# Fitting a nanobody to a winged helix-turn-helix domain

A tryptophan on one of the target's helices sat at the heart of this site, forming a hydrophobic patch with an isoleucine and a phenylalanine. The target was a bacterial winged helix-turn-helix domain-containing protein, and the binder was a nanobody. All structures and binding outcomes here were predicted by a model, and none was measured.

Target sequence: MDLTYMEYELLRYFIEHQGRVWSREQLLAKVWGYDYFGGARTVDVHVRRLRAKLGGERASWITTVRSVGYRFG

Starting nanobody: EVQLQASGGGLVQAGGSLRLSCAASGRTSSILYMAWFRQAPGKEREFVTAIVIVLGSTSYTDSVKGRFTISRDNAKNTVYLEMNSLKPEDTAVYYCATRFASISGSPRRPESYSYWGQGTQVTVSS

Here is the predicted structure of the unmutated complex.
């Protein structure tokens, strides 16, 4: 499984914080940094790419929490 | 629903090397961590090393850092522990263990692992 640097960092952050619900804005700040000015949709794109690369039942490791953001586990 | 088979233990002189294997079968796609623990006579089971299967990232207890290496072969659902510069204090039964993504808690605590192998004896003589 070949992850880009930011895909790797996002997945690692999720694994280190299992069970916590994160908004897109929180993930953007924690993983991309407080001075990153790209939109929160960056997080959505990376989650979609992670789910595709994880594949199978592992894609369900990242849960969308409707109207809030994402959770791992 | 995960079975683990640990192997590769034996008797070796101080300064020697051994390679342990832990082969997983069953619901292997759900495994997040695989780890090695060890238990010396009269002591509690202690953390040695762990690997995050999908990332390849590793952690080690301080006393084995630089001497032991965990690695994975995802195609075979197997992890290895390469032990170099062995010391008599490394003598123990070595256990492999796994946990799923649904489990939380420190990956260094044995209580956070759901499936365990039978163990393999490592004896390091002086």
């Amino acid at each position: 499984m070949d992850l880009t640097y930011m895909e790797y960092e996002l997945l690692r952050y999720f694994i280190e914080h299992q069970g916590r619900v994160w908004s897109r804005e929180q993930l953007l700040a924690k993983v991309w940094g407080y001075d990153y000015f790209g939109g929160a949709r960056t997080v959505d794109v990376h989650v979609r790419r992670l789910r595709a690369k994880l594949g199978g039942e592992r894609a369900s490791w990242i849960t969308t929490v409707r109207s809030v953001g994402y959770r791992f586990g | 629903e995960v079975q683990l088979q640990a192997s590769g233990g034996g008797l070796v002189q101080a300064g020697g090397s051994l390679r342990l294997s832990c082969a997983a079968s069953g619901r292997t796609s759900s495994i997040l961590y695989m780890a090695w623990f060890r238990q010396a006579p009269g002591k509690e089971r202690e953390f040695v090393t762990a690997i995050v299967i999908v990332l390849g990232s590793t952690s080690y207890t301080d006393s084995v850092k630089g001497r032991f290496t965990i690695s994975r072969d995802n195609a075979k659902n197997t992890v290895y522990l390469e032990m170099n510069s062995l010391k008599p204090e490394d003598t123990a039964v070595y256990y492999c263990a796994t946990r799923f993504a649904s489990i939380s808690g420190s990956p260094r605590r044995p209580e956070s692992y759901s499936y365990w192998g039978q163990g393999t004896q490592v004896t390091v003589s002086s």

Numbering runs sequentially along each chain, without an antibody scheme. Each variant was made from the template, meaning the best design up to that point.

At the start, the binder's CDR1 laid Leu32 against target Ile15, Trp61 and Phe72. CDR2 added hydrophobic contacts through Val52, Val54 and Leu55, while CDR3 hydrogen-bonded to Gln18 in a target loop.

## CDR1 and CDR2 against the helices

T28S/S29V/S30D in CDR1 ranked far lower than the starting design. Binder Thr28 had grazed target Arg58, Ser29 had made a backbone hydrogen bond to that arginine, and Ser30 had hydrogen-bonded to target Glu57. The variant could not be placed reliably. An aspartate beside Glu57 may have been repelled, although the three mutations cannot be separated.

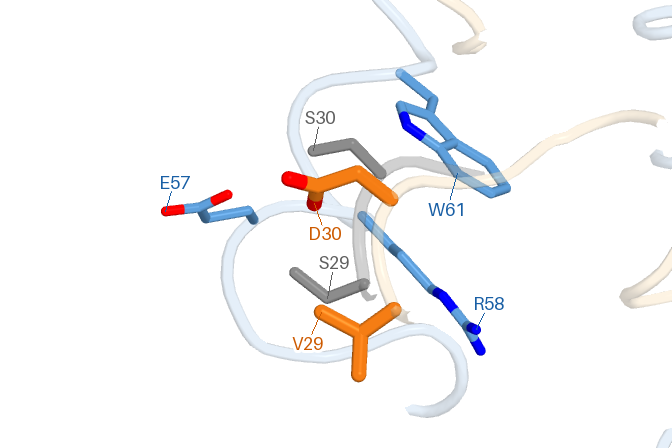
S29V and S30D near target Glu57, Arg58 and Trp61, with old side chains in gray, new ones in orange and target residues in blue. Here and below, any dashes link polar atoms that lie close in one sampled model; only those that persist from model to model count as bonds in the text.

For V54Q/S57V/I103L, the predicted effect was strongly negative. Binder Val54 had rested on target Arg58 and Trp61, Ser57 had brushed target Tyr8, and Ile103 had made a backbone hydrogen bond to target Gln18. No convincing complex remained, plausibly because a longer, polar glutamine suited the valine's hydrophobic niche poorly.

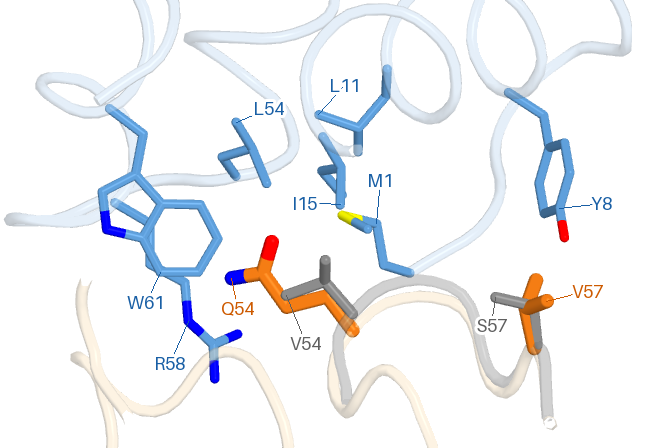
V54Q and S57V laid onto the template's pose, with target Tyr8, Arg58 and Trp61 among the residues drawn.

## CDR3 and the Gln18 loop

F100T ranked higher and became the template. Binder Phe100 had made no steady target contact, and Thr100 only skimmed target Gln18. Elsewhere, binder Val54 gained contact with target Met1, while Ser30 lost its hydrogen bond to target Glu57. Removing a bulky ring may have let CDR3 settle differently, but the contacts did not clearly explain the gain.

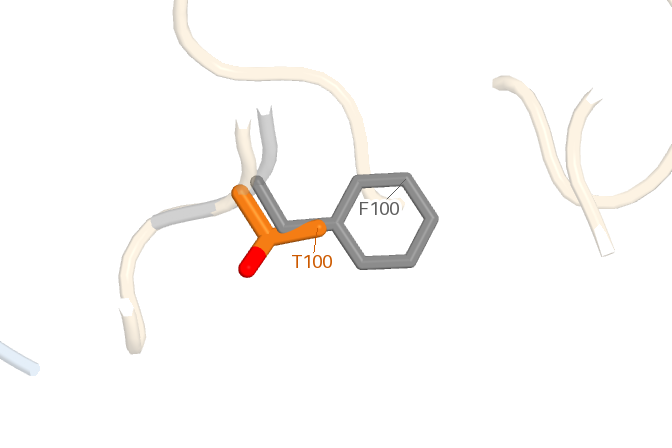
F100T in the binder, with no target residue close enough to be drawn.

S57H/A101P/I103T had a large negative predicted effect. Binder His57 lay loosely against target Tyr8 and Arg12. Pro101 kept the alanine's contacts with target Trp61 and Phe72, but binder positions 99, 101 and 103 all lost their hydrogen bonds to target Gln18, a likely cause of the drop. Binder Val54 also lost its contact with target Met1.

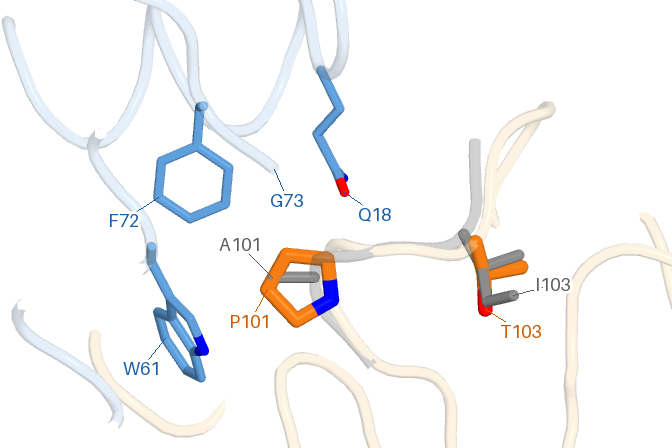
A101P and I103T beside target Gln18, Trp61, Phe72 and Gly73.

V52I/A101P/I103T ranked about level with the template and was not kept. Binder Ile52 covered target Ile15 as the valine had, and positions 101 and 103 retained their backbone hydrogen bonds to target Gln18. The proline and threonine could therefore be tolerated together, suggesting that the previous loss involved His57 in that particular combination.

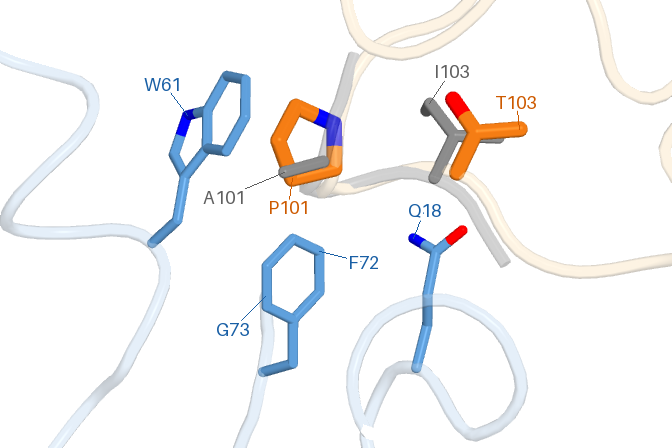
A101P and I103T with target Gln18, Trp61, Phe72 and Gly73.

I103T alone was neutral in its predicted effect, leaving the template unchanged. The hydrogen bond to target Gln18 survived, as is reasonable for a backbone interaction that does not require the isoleucine side chain.

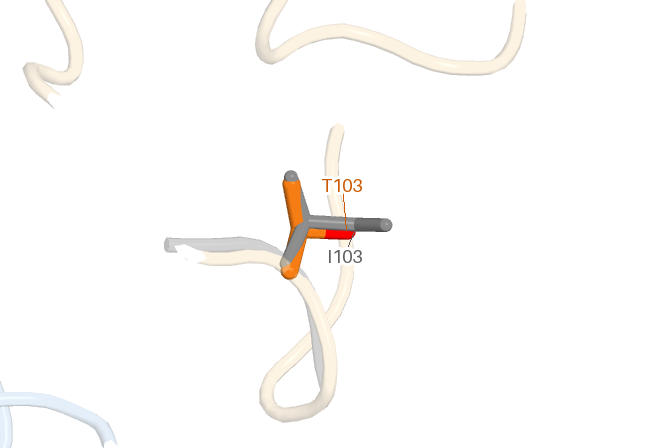
I103T in the binder, with no target residue near enough to show.

## The hydrophobic patch and its rim

L32G/Y33L/S57L ranked much lower. Binder Leu32 had spanned target Ile15, Trp61 and Phe72, Tyr33 had also leaned on Ile15, and Ser57 had only just reached target Tyr8. The variant had no dependable pose. Glycine removed a centrally placed side chain and added flexibility, either of which could have contributed.

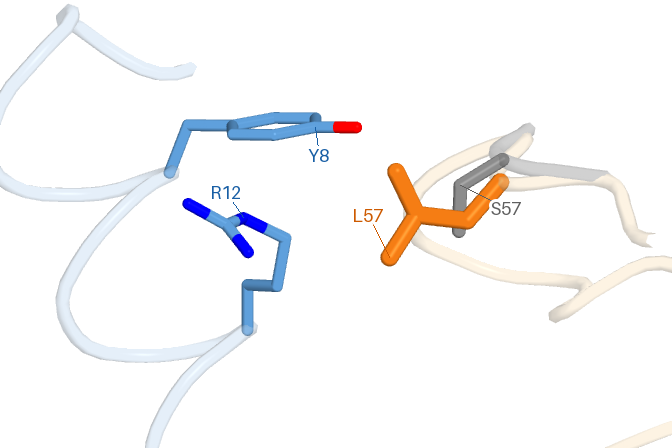
S57L laid onto the template's pose, near target Tyr8 and Arg12.

The predicted effect of V54S/L55V/S102E was sharply negative. Binder Val54 had nestled among target Met1, Leu54, Arg58 and Trp61, and binder Leu55 among target Tyr8, Leu11, Arg12 and Ile15. Binder Ser102 had had only slight contact with target Gln18. The binding mode became uncertain, perhaps because shrinking both CDR2 side chains left hydrophobic surface uncovered.

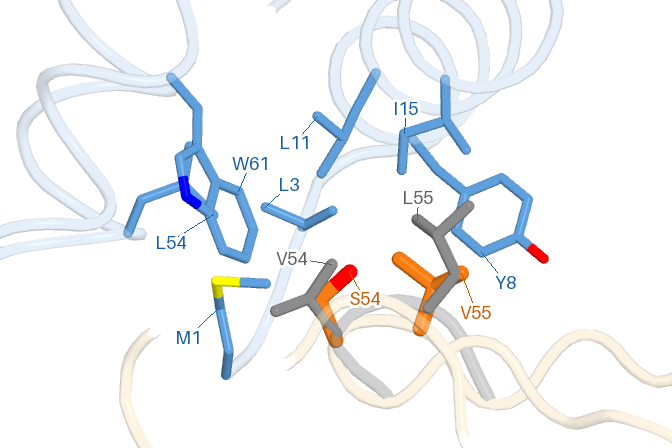
V54S and L55V overlaid on the template's pose, among target residues including Met1, Tyr8, Leu11, Ile15 and Trp61.

R27K/S29K/L32F ranked far below the template. Binder Arg27 had formed a salt bridge with target Glu57, and Ser29 had hydrogen-bonded to both Glu57 and Arg58 of the target. No reliable placement emerged. Lysine may have been too long for the serine's position, or phenylalanine too bulky for the leucine's seat on target Trp61 and Phe72.

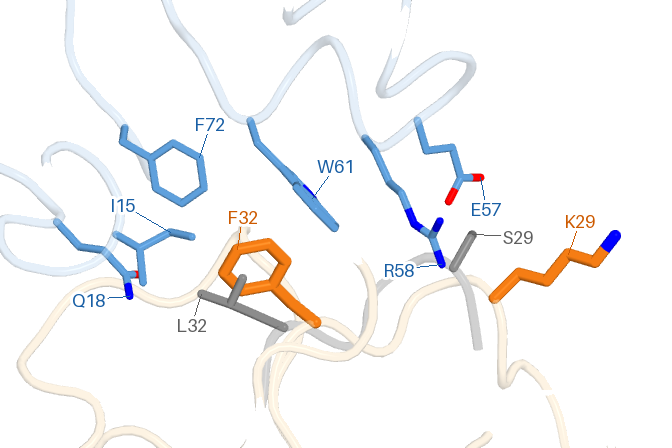
L32F and S29K near target Ile15, Glu57, Arg58, Trp61 and Phe72.

With S29T/I53G/A101T, the design ranked much lower. Binder Ser29 had fitted against target Glu57, Ile53 had grazed target Arg58, and Ala101 had met target Trp61 and Phe72. The variant's pose was unresolved. Branched threonines might have crowded these sites, while glycine might have loosened CDR2.

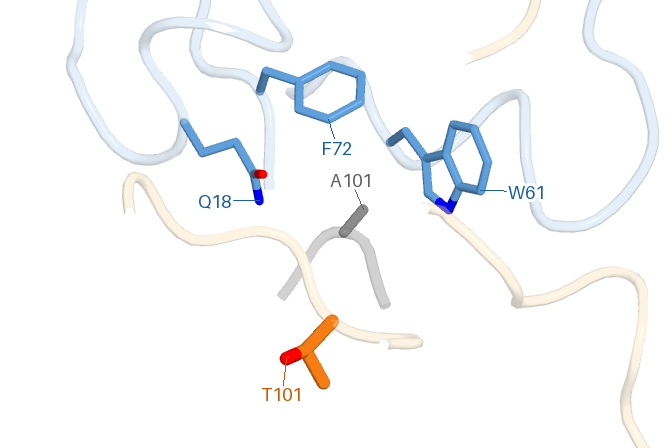
A101T laid onto the template's pose, beside target Gln18, Trp61 and Phe72.

## Around Arg12 and Gln18

S57H/R99Q/A101P had a positive predicted effect, and all three mutations joined F100T in the template. Where binder Ser57 had brushed target Tyr8, His57 packed against target Arg12. Gln99 kept the hydrogen bond to target Gln18, and Pro101 stayed on target Trp61 and Phe72. Backbone bonding to Gln18 shifted from binder positions 101 and 103 to Ser102, and Ile103 settled against target Gly19.

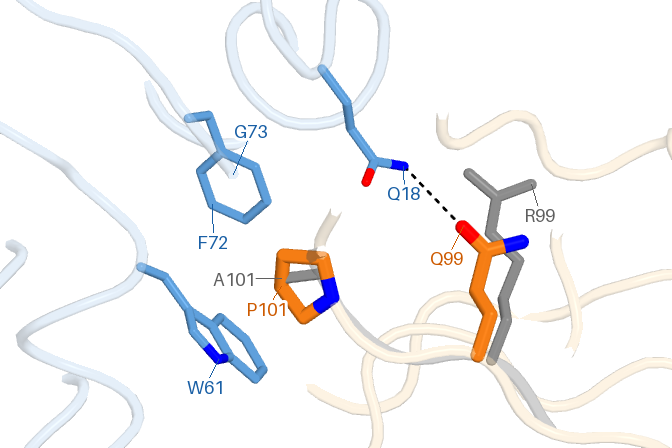
A101P and R99Q with target Gln18, Trp61, Phe72 and Gly73.

Adding I103T to this template left the ranking essentially unchanged, and it was not carried forward. Packing on target Gly19 gave way to light contact with Gln18 and Gly19. This variant differed from the much lower-ranked S57H/A101P/I103T only by R99Q, so glutamine mattered in that background, possibly by letting CDR3 stay engaged with Gln18.

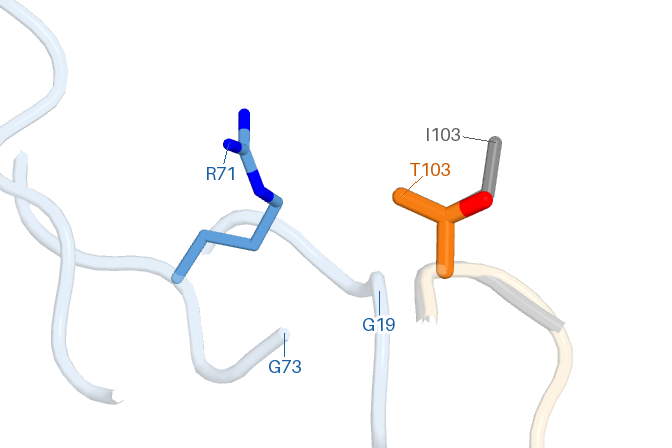
I103T near target Gly19, Arg71 and Gly73.

## The Trp61 surface and its edges

V54L ranked far lower. The new binder leucine still touched target Met1, Arg58 and Trp61, but lacked the valine's contact with target Leu54. Since both side chains are hydrophobic, shape was the likely issue: leucine is longer and branches farther from the backbone.

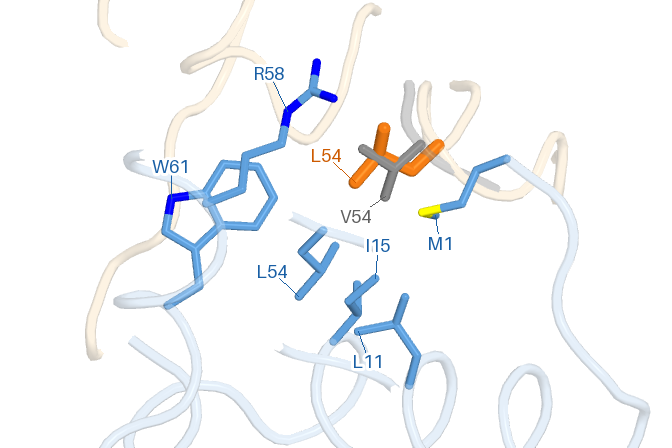
V54L among target Met1, Leu11, Ile15, Leu54, Arg58 and Trp61.

R27L/I31P/G105Q produced a strongly negative predicted effect. Binder Arg27 had paired with target Glu57, whereas Ile31 had only skimmed target Arg58 and Trp61, and Gly105 target Gln18. No trustworthy complex was obtained. Leucine cannot form the salt bridge, and proline may also have distorted CDR1 next to Leu32.

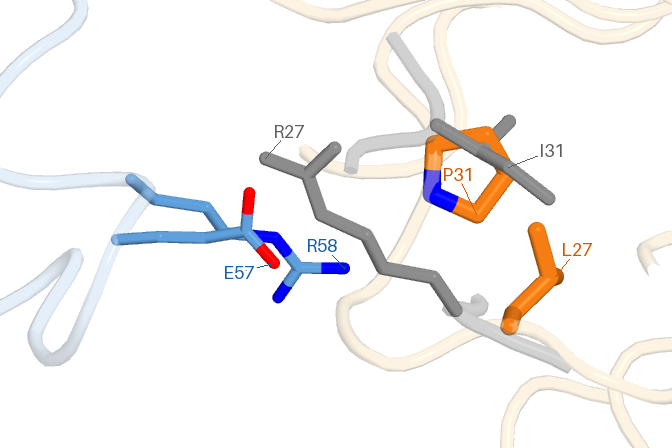
I31P and R27L superimposed on the template's pose, near target Glu57 and Arg58.

I53M/I103T/S114Q ranked higher and was adopted as the template. Binder Met53 lost the isoleucine's faint contact with target Arg58, and Thr103 exchanged packing on target Gly19 for glancing contacts with Gln18, Gly19 and Gly73. Binder position 114 had no steady contact before or after. These contacts did not account for the improvement.

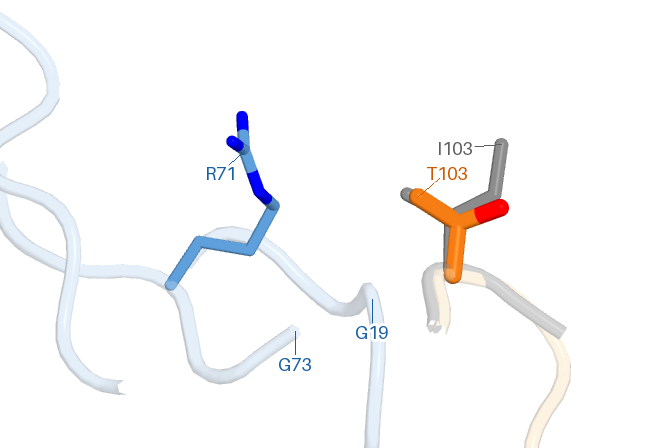
I103T alongside target Gly19, Arg71 and Gly73.

The predicted effect of P101I was large and negative. Binder Ile101 still covered target Trp61 and Phe72 and even reached Gly73, but binder Ser102 lost its backbone hydrogen bond to target Gln18. Both alanine and proline had been accommodated here, so the larger side chain probably displaced the loop.

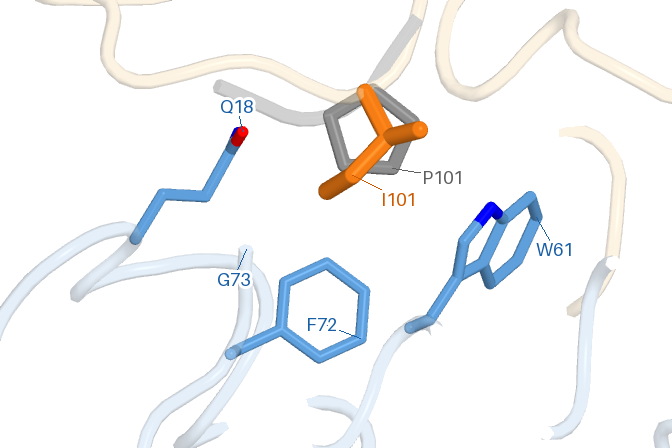
P101I beside target Gln18, Trp61, Phe72 and Gly73.

V54T ranked far lower than the template. The valine's contacts with target Met1, Leu54, Arg58 and Trp61 gave way to an uncertain pose. Threonine has nearly the same shape but replaces a methyl with a hydroxyl, which suggests that burying a polar group here was costly.

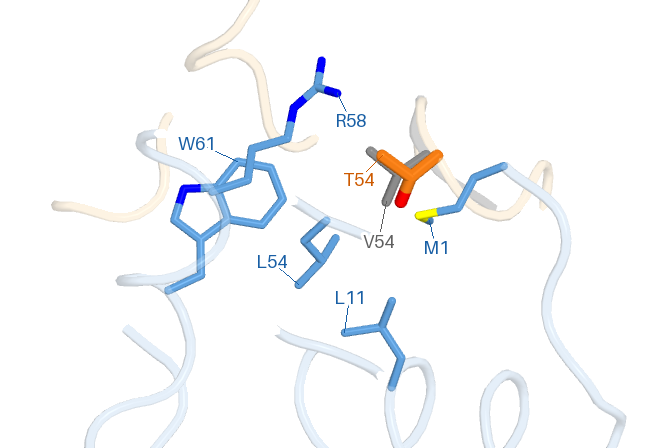
V54T laid onto the template's pose, with target Met1, Leu11, Leu54, Arg58 and Trp61.

## The interface as a whole

The best design carried I53M/S57H/R99Q/F100T/A101P/I103T/S114Q. It ranked far higher than the start, and its interface was predicted with confidence.

Final nanobody: EVQLQASGGGLVQAGGSLRLSCAASGRTSSILYMAWFRQAPGKEREFVTAIVMVLGHTSYTDSVKGRFTISRDNAKNTVYLEMNSLKPEDTAVYYCATQTPSTSGSPRRPESYQYWGQGTQVTVSS

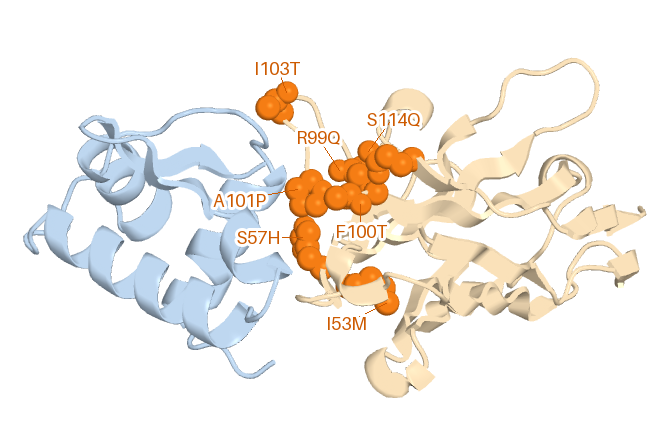
The final complex, with the target in pale blue, the binder in pale orange and side chains that differ from the start as orange spheres.

The predictions favored a binder that covered the patch around target Ile15, Trp61 and Phe72 with Leu32, Tyr33, Val52, Val54, Leu55 and a compact residue at 101. Single mutations gave the clearest guidance: position 54 preferred small, nonpolar valine to leucine or threonine, and position 101 preferred proline to isoleucine. Support for the other hydrophobic positions came from their contacts and from combined mutations.

Around that core, the favored binder kept Arg27 and a small, polar Ser29 against target Glu57, set His57 on target Arg12, and held target Gln18 through Gln99 and a backbone hydrogen bond at Ser102. Threonine was preferred to phenylalanine at 100, while 103 accepted isoleucine or threonine. The predictions argued against polarity or extra length at 54, stripping down the hydrophobic side chains, disturbing the CDR1 contacts with Glu57, and adding CDR3 bulk at the expense of the Gln18 hydrogen bonds.